The target was the putative host cell surface-exposed lipoprotein Ltp-like HTH region domain-containing protein from Mycobacteriaceae.

Target sequence: MSPASQQNAVRKAQEYLAISAFSRSGLIGQLEYEGFSTADATFAVDSITVDWNEQAVEKAQEYLSISAFSPQGLVEQLEYEGFTPSQAAYGVSIAYQ

Starting nanobody (VHH) binder, numbered sequentially along the chain: QVQLQESGGGLVQAGGSLRLSCAASGTDVSINPGGWYRQAPGKERELVASIKITGRTNYADSVKGRFTISRDNAKNTVYLQMNSLKPEDTAVYYCAVLQPDPETGYYLYLYWGQGTQVTVSS

Predicted structure:
Amino acid sequence: MSPASQQNAVRKAQEYLAISAFSRSGLIGQLEYEGFSTADATFAVDSITVDWNEQAVEKAQEYLSISAFSPQGLVEQLEYEGFTPSQAAYGVSIAYQ
Amino acid sequence: QVQLQESGGGLVQAGGSLRLSCAASGTDVSINPGGWYRQAPGKERELVASIKITGRTNYADSVKGRFTISRDNAKNTVYLQMNSLKPEDTAVYYCAVLQPDPETGYYLYLYWGQGTQVTVSS
């Protein structure tokens, strides 16, 4: 794919991360929703240095700022967002304190 | 339906200040992250500042230290305080809110205001 398309995908991914937290698969899907190819979206997300465990923490904090969750309910919500089971468990373990 | 109404733009001399306001309806700024974007003539729209649900903020490098994003959840309003303005800040400024797309429920949608003009004279 063209270098311009890849660079724009990177810019868009960074814009999303600046405003909200995402799982890796969630951010790739979000770029696909924007119209980027799967290849460009995957390239963009994997070219950015992201701590996906910290993304899970931030997403859990967002959910807790809005509503009450049981710890297991919050883990399940993070998994629904596309976080791995270990990322979701980590995110909840930090945010639920 | 989501509606975002910007105000506070205008003409100001370099070094001056402006405060932009974004009154929201049909969305709740306390549970949906928001931001300010700008588009100068001949340029693509770019993120200026964002505020997350938790209250954490992020800024474009070109505005750090000069601009401050904030929100008033009781008024359902997002603000951008713009200090030490430069001619390079001249642009149309758009408020945006990010919330789930009601058609899919899985993906997010950026809702946009109509924009407010900021012109900084040298």

All structures and all gains, losses and unchanged outcomes described here were computed rather than measured.

## Trial 1

After p.Thr54His + p.Tyr106Asn + p.Tyr109Gly, predicted binding was worse than that of the starting design, which remained the baseline. Thr54 in CDR2 had rested against the target's Gln61 and Glu62. In CDR3, Tyr106 had contacted target Tyr80, while Tyr109 had only grazed target Tyr33. The variant could not be placed reliably on the target, and no single change could be held responsible.

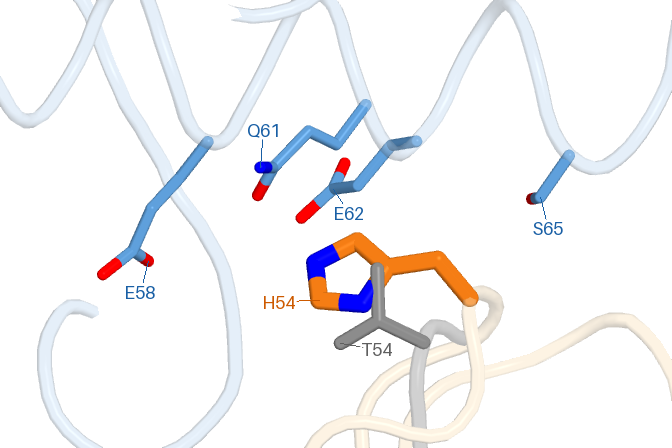
The p.Thr54His change beside target Glu58, Gln61, Glu62 and Ser65, with the old side chain gray, the new one orange and target residues blue. Dashes in these pictures mark polar contacts in a single prediction; the text counts only contacts that most of the models share.

## Trial 2

With p.Ile53Val, the binder appeared in the model to bind just as tightly as the baseline. Ile53 in CDR2 had lain against the target's Glu62. Valine, one carbon smaller but similarly branched, kept that contact and also touched target Ile66. The added contact brought no evident benefit, and the change was not retained.

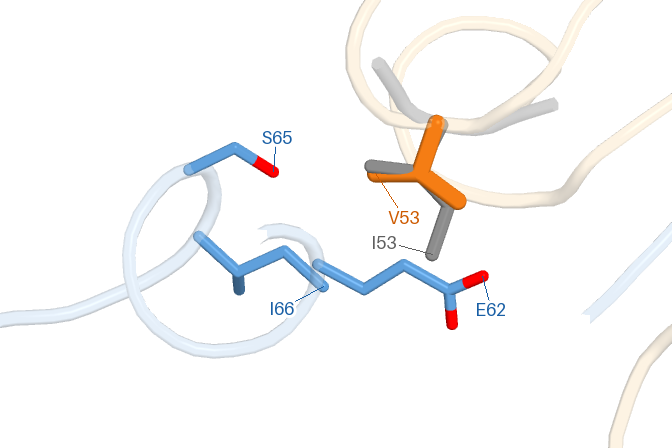
The p.Ile53Val change with target Glu62, Ser65 and Ile66.

## Trial 3

Under p.Leu110Glu, the predicted interface became stronger. Leu110 in CDR3 had made no consistent contact, whereas glutamate formed a salt bridge with the target's Lys12, despite lying near the like-charged target Glu34. Other contacts shifted too: binder Lys52 gained target Ala18 and Ser20, while binder Leu108 lost Phe22 and its backbone hydrogen bond to Gln30. The new charge pair plausibly contributed to the gain, and this variant became the baseline.

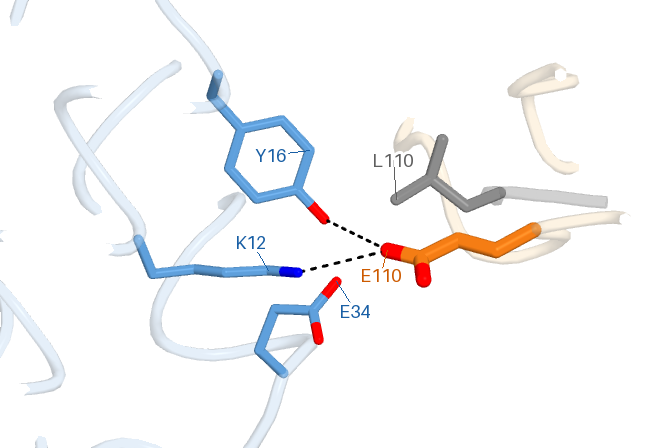
The p.Leu110Glu change with target Lys12, Tyr16 and Glu34.

## Trial 4

The p.Ser50Leu variant looked, by prediction, like a worse binder than the baseline. Ser50 in CDR2 had hydrogen-bonded to the backbone of target Ala18 and pressed against Ile19. Leucine touched both residues but had no hydroxyl to make the bond. Nearby, binder Lys52 lost its hydrogen bond to the target's Leu17 backbone and its contacts with Ala18 and Ser20. Leucine's shape may have suited this site poorly, and serine was kept.

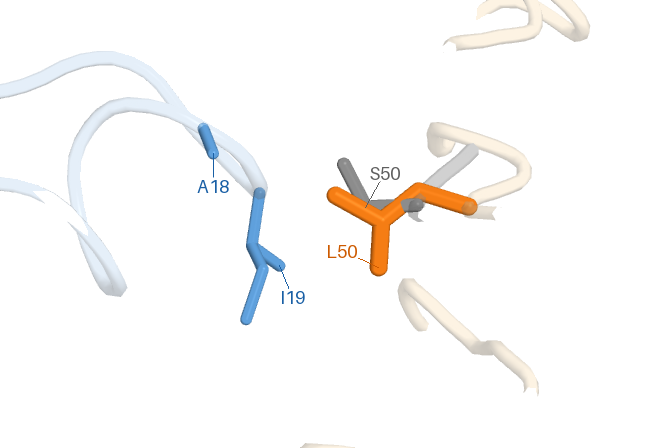
The p.Ser50Leu change with target Ala18 and Ile19.

## Trial 5

The net effect of p.Pro33Ser + p.Asp101Ser + p.Tyr107Gly was to reduce predicted binding. Pro33 in CDR1 had contacted the target's Ile19, and Asp101 in CDR3 had only brushed target Tyr33. Tyr107, also in CDR3, had lain against target Ser20, Phe22 and Gln30, with a hydrogen bond to Ser20 and another from its backbone to Gln30. No dependable pose emerged, and the variant was dropped. Removing the tyrosine ring was a plausible cause, although it was not tested alone.

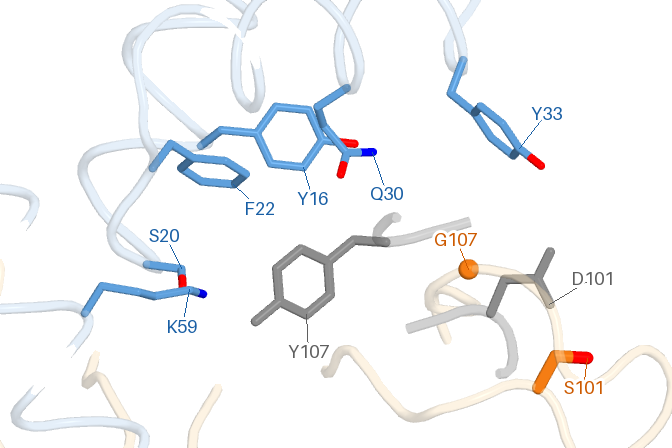
The p.Tyr107Gly and p.Asp101Ser changes laid onto the earlier design's pose, with target Ser20, Phe22, Gln30 and Tyr33.

## Trial 6

The p.Gly34Phe change was neutral for predicted binding. Gly34 in CDR1 had made only marginal contact with the target's Ile19, and phenylalanine found no lasting partner on the target. Binder Ile31 also lost its contact with target Ile66. The large ring thus added no binding surface, and the baseline stood.

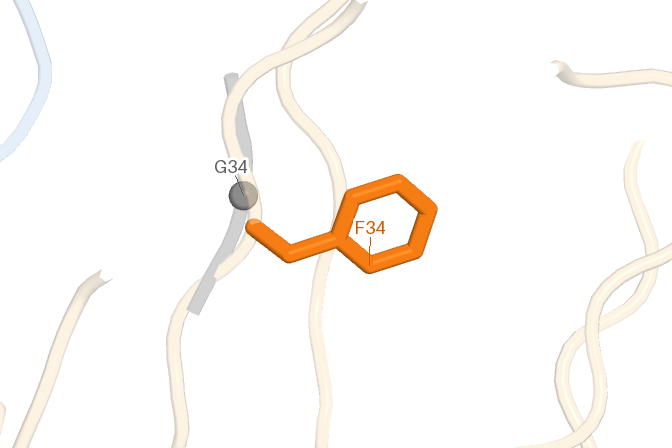
The p.Gly34Phe change, with no target residue close enough to be drawn.

## Trial 7

After p.Ser50Ile + p.Thr104Asn + p.Glu110Asp, predicted binding was on par with the baseline. Ile50 kept the contact with target Ile19 but not the hydrogen bond to Ala18, and binder Lys52 lost the same contacts as in trial 4. In CDR3, Asn104 only skimmed target Tyr33, against which threonine had rested, and the shorter Asp110 no longer paired with target Lys12.

The contacts did not explain why these losses cost so little. They suggested that neither the Ser50 hydrogen bond nor the Glu110 salt bridge was indispensable. None of the changes was kept.

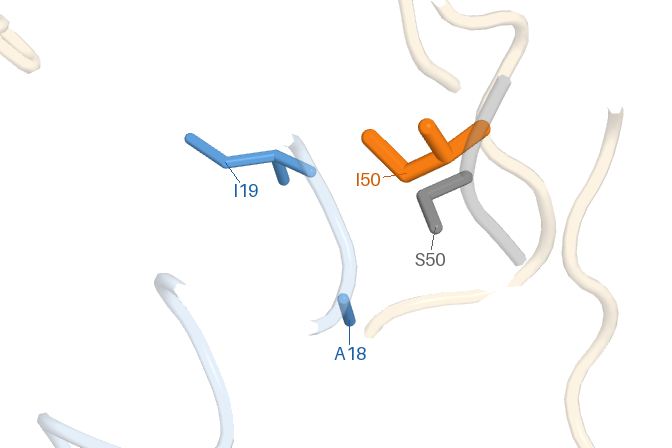
The p.Ser50Ile change with target Ala18 and Ile19.

## Trial 8

With p.Lys52Met, the binder was predicted to hold the target about as tightly as before. Lys52 in CDR2 had formed a salt bridge with target Glu58 and a hydrogen bond to the Leu17 backbone. Uncharged methionine gave up both but kept the contacts with Ala18, Ile19 and Ser20 and lay against Glu58. Binder Thr54 gained a hydrogen bond to Glu58, and binder Tyr109 reached target Tyr16, which may have compensated. The baseline was unchanged.

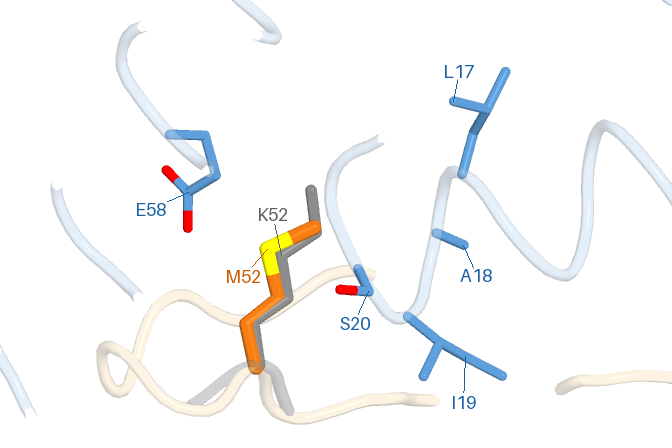
The p.Lys52Met change with target Leu17, Ala18, Ile19, Ser20 and Glu58.

## Trial 9

Under p.Ser50Gln, the predicted interface became much weaker, and the variant was discarded. Serine had sat close against the target's Ala18 and Ile19; with glutamine, no reliable pose was obtained. Glutamine can also donate hydrogen bonds, so polarity alone was evidently insufficient. Together with the results for leucine and isoleucine, this suggested a site that accommodates side chains poorly when their bulk lies farther from the backbone.

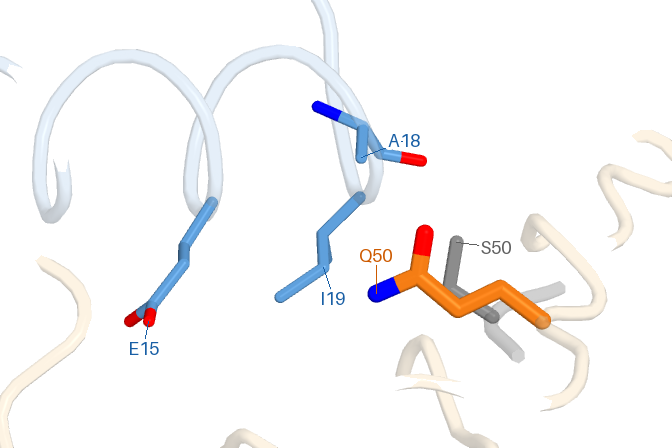
The p.Ser50Gln change with target Glu15, Ala18 and Ile19.

## Trial 10

The p.Ile53Trp + p.Leu98Met + p.Tyr107Ser variant looked like a far worse binder in the prediction and was rejected. In the baseline, binder Ile53 had contacted target Glu62 and Ile66, Leu98 in CDR3 had contacted target Tyr16 and Ile19, and Tyr107 had spanned target Ser20, Phe22 and Gln30. The variant's position on the target was uncertain. Crowding by tryptophan, altered packing by methionine and loss of the tyrosine ring were all possible causes and could not be separated.

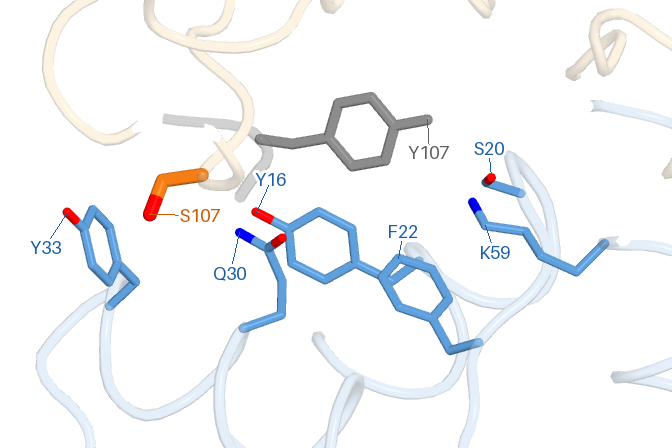
The p.Tyr107Ser change laid onto the earlier design's pose, with target Ser20, Phe22, Gln30 and Tyr33.

## Trial 11

Tried again, now alongside Glu110, p.Ile53Val greatly boosted predicted binding and was carried forward. Isoleucine had touched target Glu62 and Ile66, whereas valine touched only Ile66. In CDR3, Tyr107 gained contacts with target Gly29 and Tyr33, and Leu108 recovered its backbone hydrogen bond to Gln30, while Tyr106 lost Gly29 and Gln30. The smaller side chain may have let the binder settle differently. Since the same change had been neutral in trial 2, any such benefit appeared to depend on the background, and the local contacts did not explain its size.

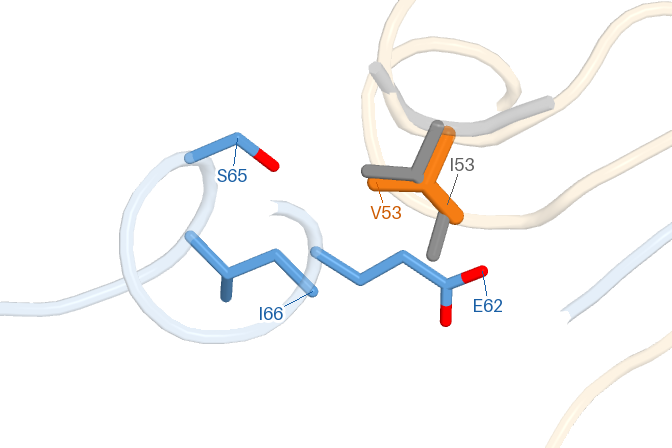
The p.Ile53Val change with target Glu62, Ser65 and Ile66.

## Trial 12

The p.Tyr109Arg change was neutral for computed binding and was not adopted. Tyr109 in CDR3 had rested against the target's Tyr33, which arginine hardly reached, and binder Asn58 lost a hydrogen bond to the backbone of target Ala18. The contact between the two tyrosines therefore seemed to contribute little.

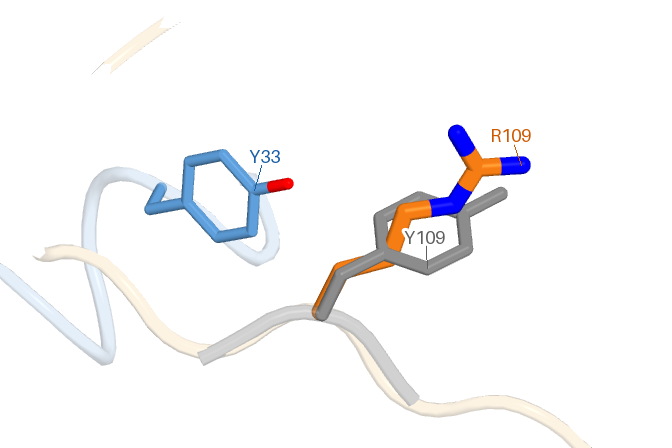
The p.Tyr109Arg change with target Tyr33.

## Trial 13

After p.Glu110Arg, predicted binding was far worse than that of the baseline. Glutamate had formed a salt bridge with target Lys12 and a hydrogen bond to Tyr16. Arginine paired with target Glu15 instead, but brought a positive charge close to Lys12. The binder's framework also lost contacts, those of Glu44 with target Arg11 and Leu47 with target Glu15. Because losing the Lys12 bridge had been tolerated in trial 7, repulsion or displacement of the framework seemed a likelier cause than that loss alone. Glutamate was retained.

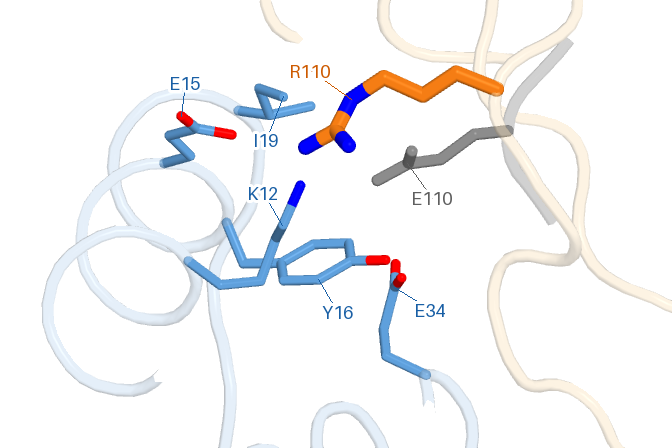
The p.Glu110Arg change with target Lys12, Glu15, Tyr16 and Glu34.

## Trial 14

With p.Gly34Ser + p.Lys52Met + p.Thr104Asn, the binder appeared in the model to bind more tightly, and all three changes entered the baseline. Ser34 lightly touched target Ile19, where glycine had made no consistent contact. Met52 gave up lysine's polar bonds to target Leu17 and Glu58 and lay against Ile19, Ser20 and Glu58. Neither residue at position 104 engaged the target steadily.

Binder Thr54 again gained a hydrogen bond to target Glu58, and Val53 reached Glu62, while Glu110 lost its bond to Tyr16. Methionine alone had been neutral on an earlier baseline, so the gain could not be assigned to any one change.

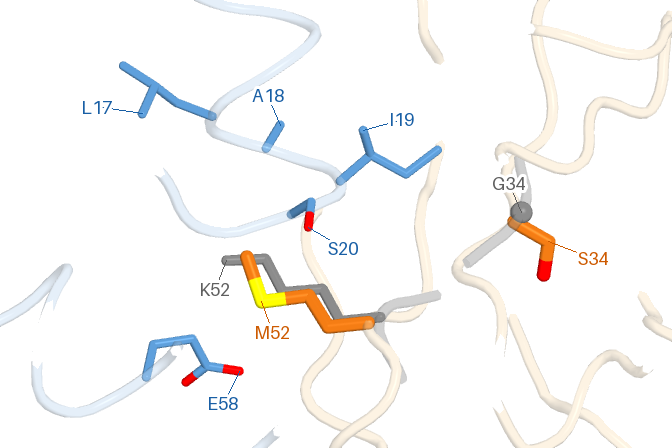
The p.Lys52Met and p.Gly34Ser changes with target Leu17, Ala18, Ile19, Ser20 and Glu58.

## Trial 15

Under p.Tyr106Ile, the predicted interface became neither stronger nor weaker. Isoleucine preserved this CDR3 position's contact with target Tyr80 and added one with Glu81, while binder Glu110 regained its hydrogen bond to target Tyr16. An aliphatic side chain apparently served as well as a ring here, and tyrosine stayed.

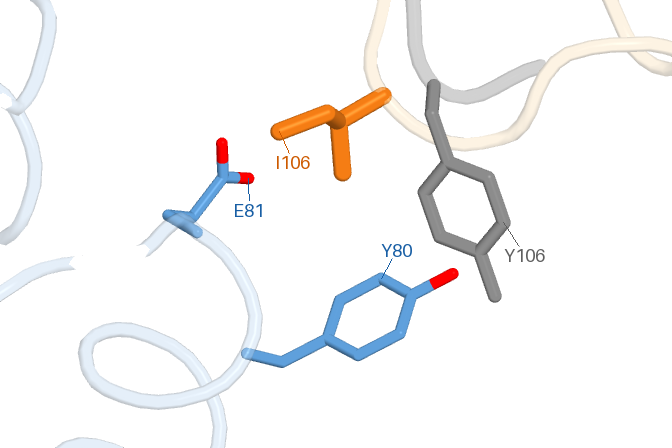
The p.Tyr106Ile change with target Tyr80 and Glu81.

## Trial 16

The p.Tyr109Arg variant, rebuilt on the current baseline, was predicted to be neither a better nor a worse binder and was set aside. Both tyrosine and arginine only grazed the target's Tyr33, and binder Glu110 recovered its bond to target Tyr16. As in trial 12, position 109 appeared peripheral.

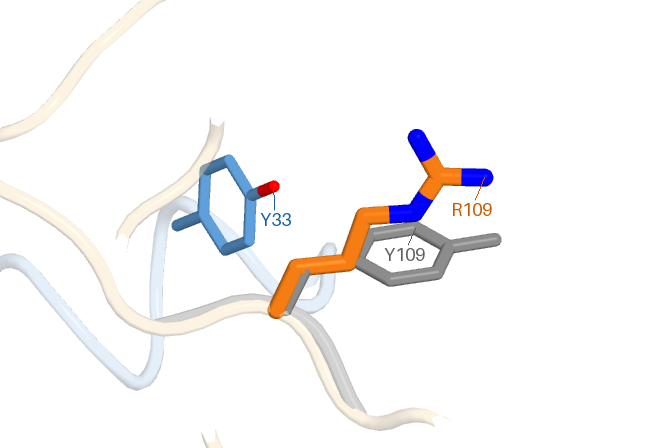
The p.Tyr109Arg change with target Tyr33.

## Trial 17

In effect, p.Asp28Thr left predicted binding as it was. Neither aspartate nor threonine at this CDR1 position made a persistent contact with the target, which probably explained why removing the charge mattered little. The change was not kept.

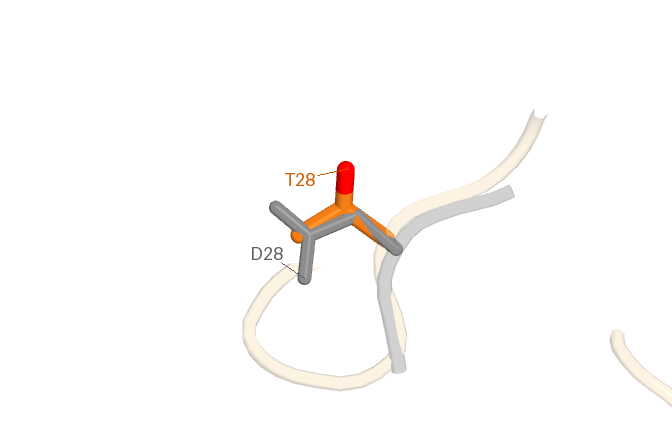
The p.Asp28Thr change, with no target residue close enough to be drawn.

## Trial 18

The p.Leu108Arg change was neutral for predicted binding and was not retained. Leu108 in CDR3 had lain against target Phe22. Arginine lost this contact, kept the backbone hydrogen bond to Gln30 and formed a salt bridge with target Glu81, although close to the like-charged Lys59. Binder Tyr107 also lost contact with Gln30. These gains and losses may have cancelled.

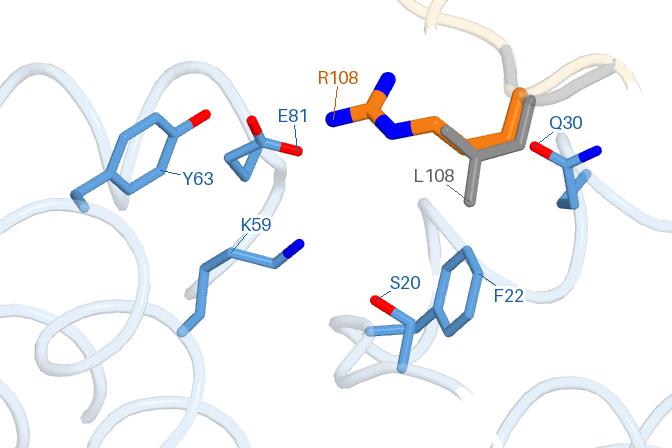
The p.Leu108Arg change with target Phe22, Gln30, Lys59 and Glu81.

## Final design and target preferences

The best design came from trial 14 and carried p.Gly34Ser + p.Lys52Met + p.Ile53Val + p.Thr104Asn + p.Leu110Glu. It was predicted to bind far better than the starting design, with a confidently modelled interface.

Final sequence: QVQLQESGGGLVQAGGSLRLSCAASGTDVSINPSGWYRQAPGKERELVASIMVTGRTNYADSVKGRFTISRDNAKNTVYLQMNSLKPEDTAVYYCAVLQPDPENGYYLYEYWGQGTQVTVSS

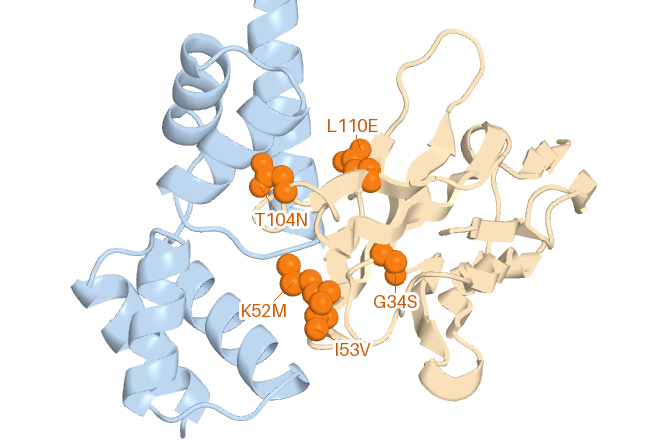
The whole final complex, with the target pale blue, the binder pale orange and side chains that differ from the start shown as orange spheres.

The predictions favored a binder that surrounded the target's Ile19 with Pro33, Ser50, Met52 and Leu98. Position 50 was best left as serine, bonded to the target's Ala18 backbone, while position 52 accepted lysine or methionine. Along the target helix from Glu58 to Ile66, they favored a small, branched valine at binder position 53, at least alongside Glu110, with Thr54 and Arg56 supplying polar contacts to target Glu58 and Gln61.

In CDR3, the favored design kept Tyr107 against target Gly29, Gln30 and Tyr33, Asp101 bonded to Tyr33, and the backbone of residue 108 bonded to Gln30. The target's basic Arg11 and Lys12 were matched by acidic side chains, framework Glu44 and CDR3 Glu110 respectively. Binder positions 28, 34, 106, 108 and 109 tolerated the single changes tried.

The predictions argued most clearly against arginine at binder position 110 and glutamine or leucine at position 50. They also advised caution in removing the ring of binder Tyr107, although that evidence came only from combined changes.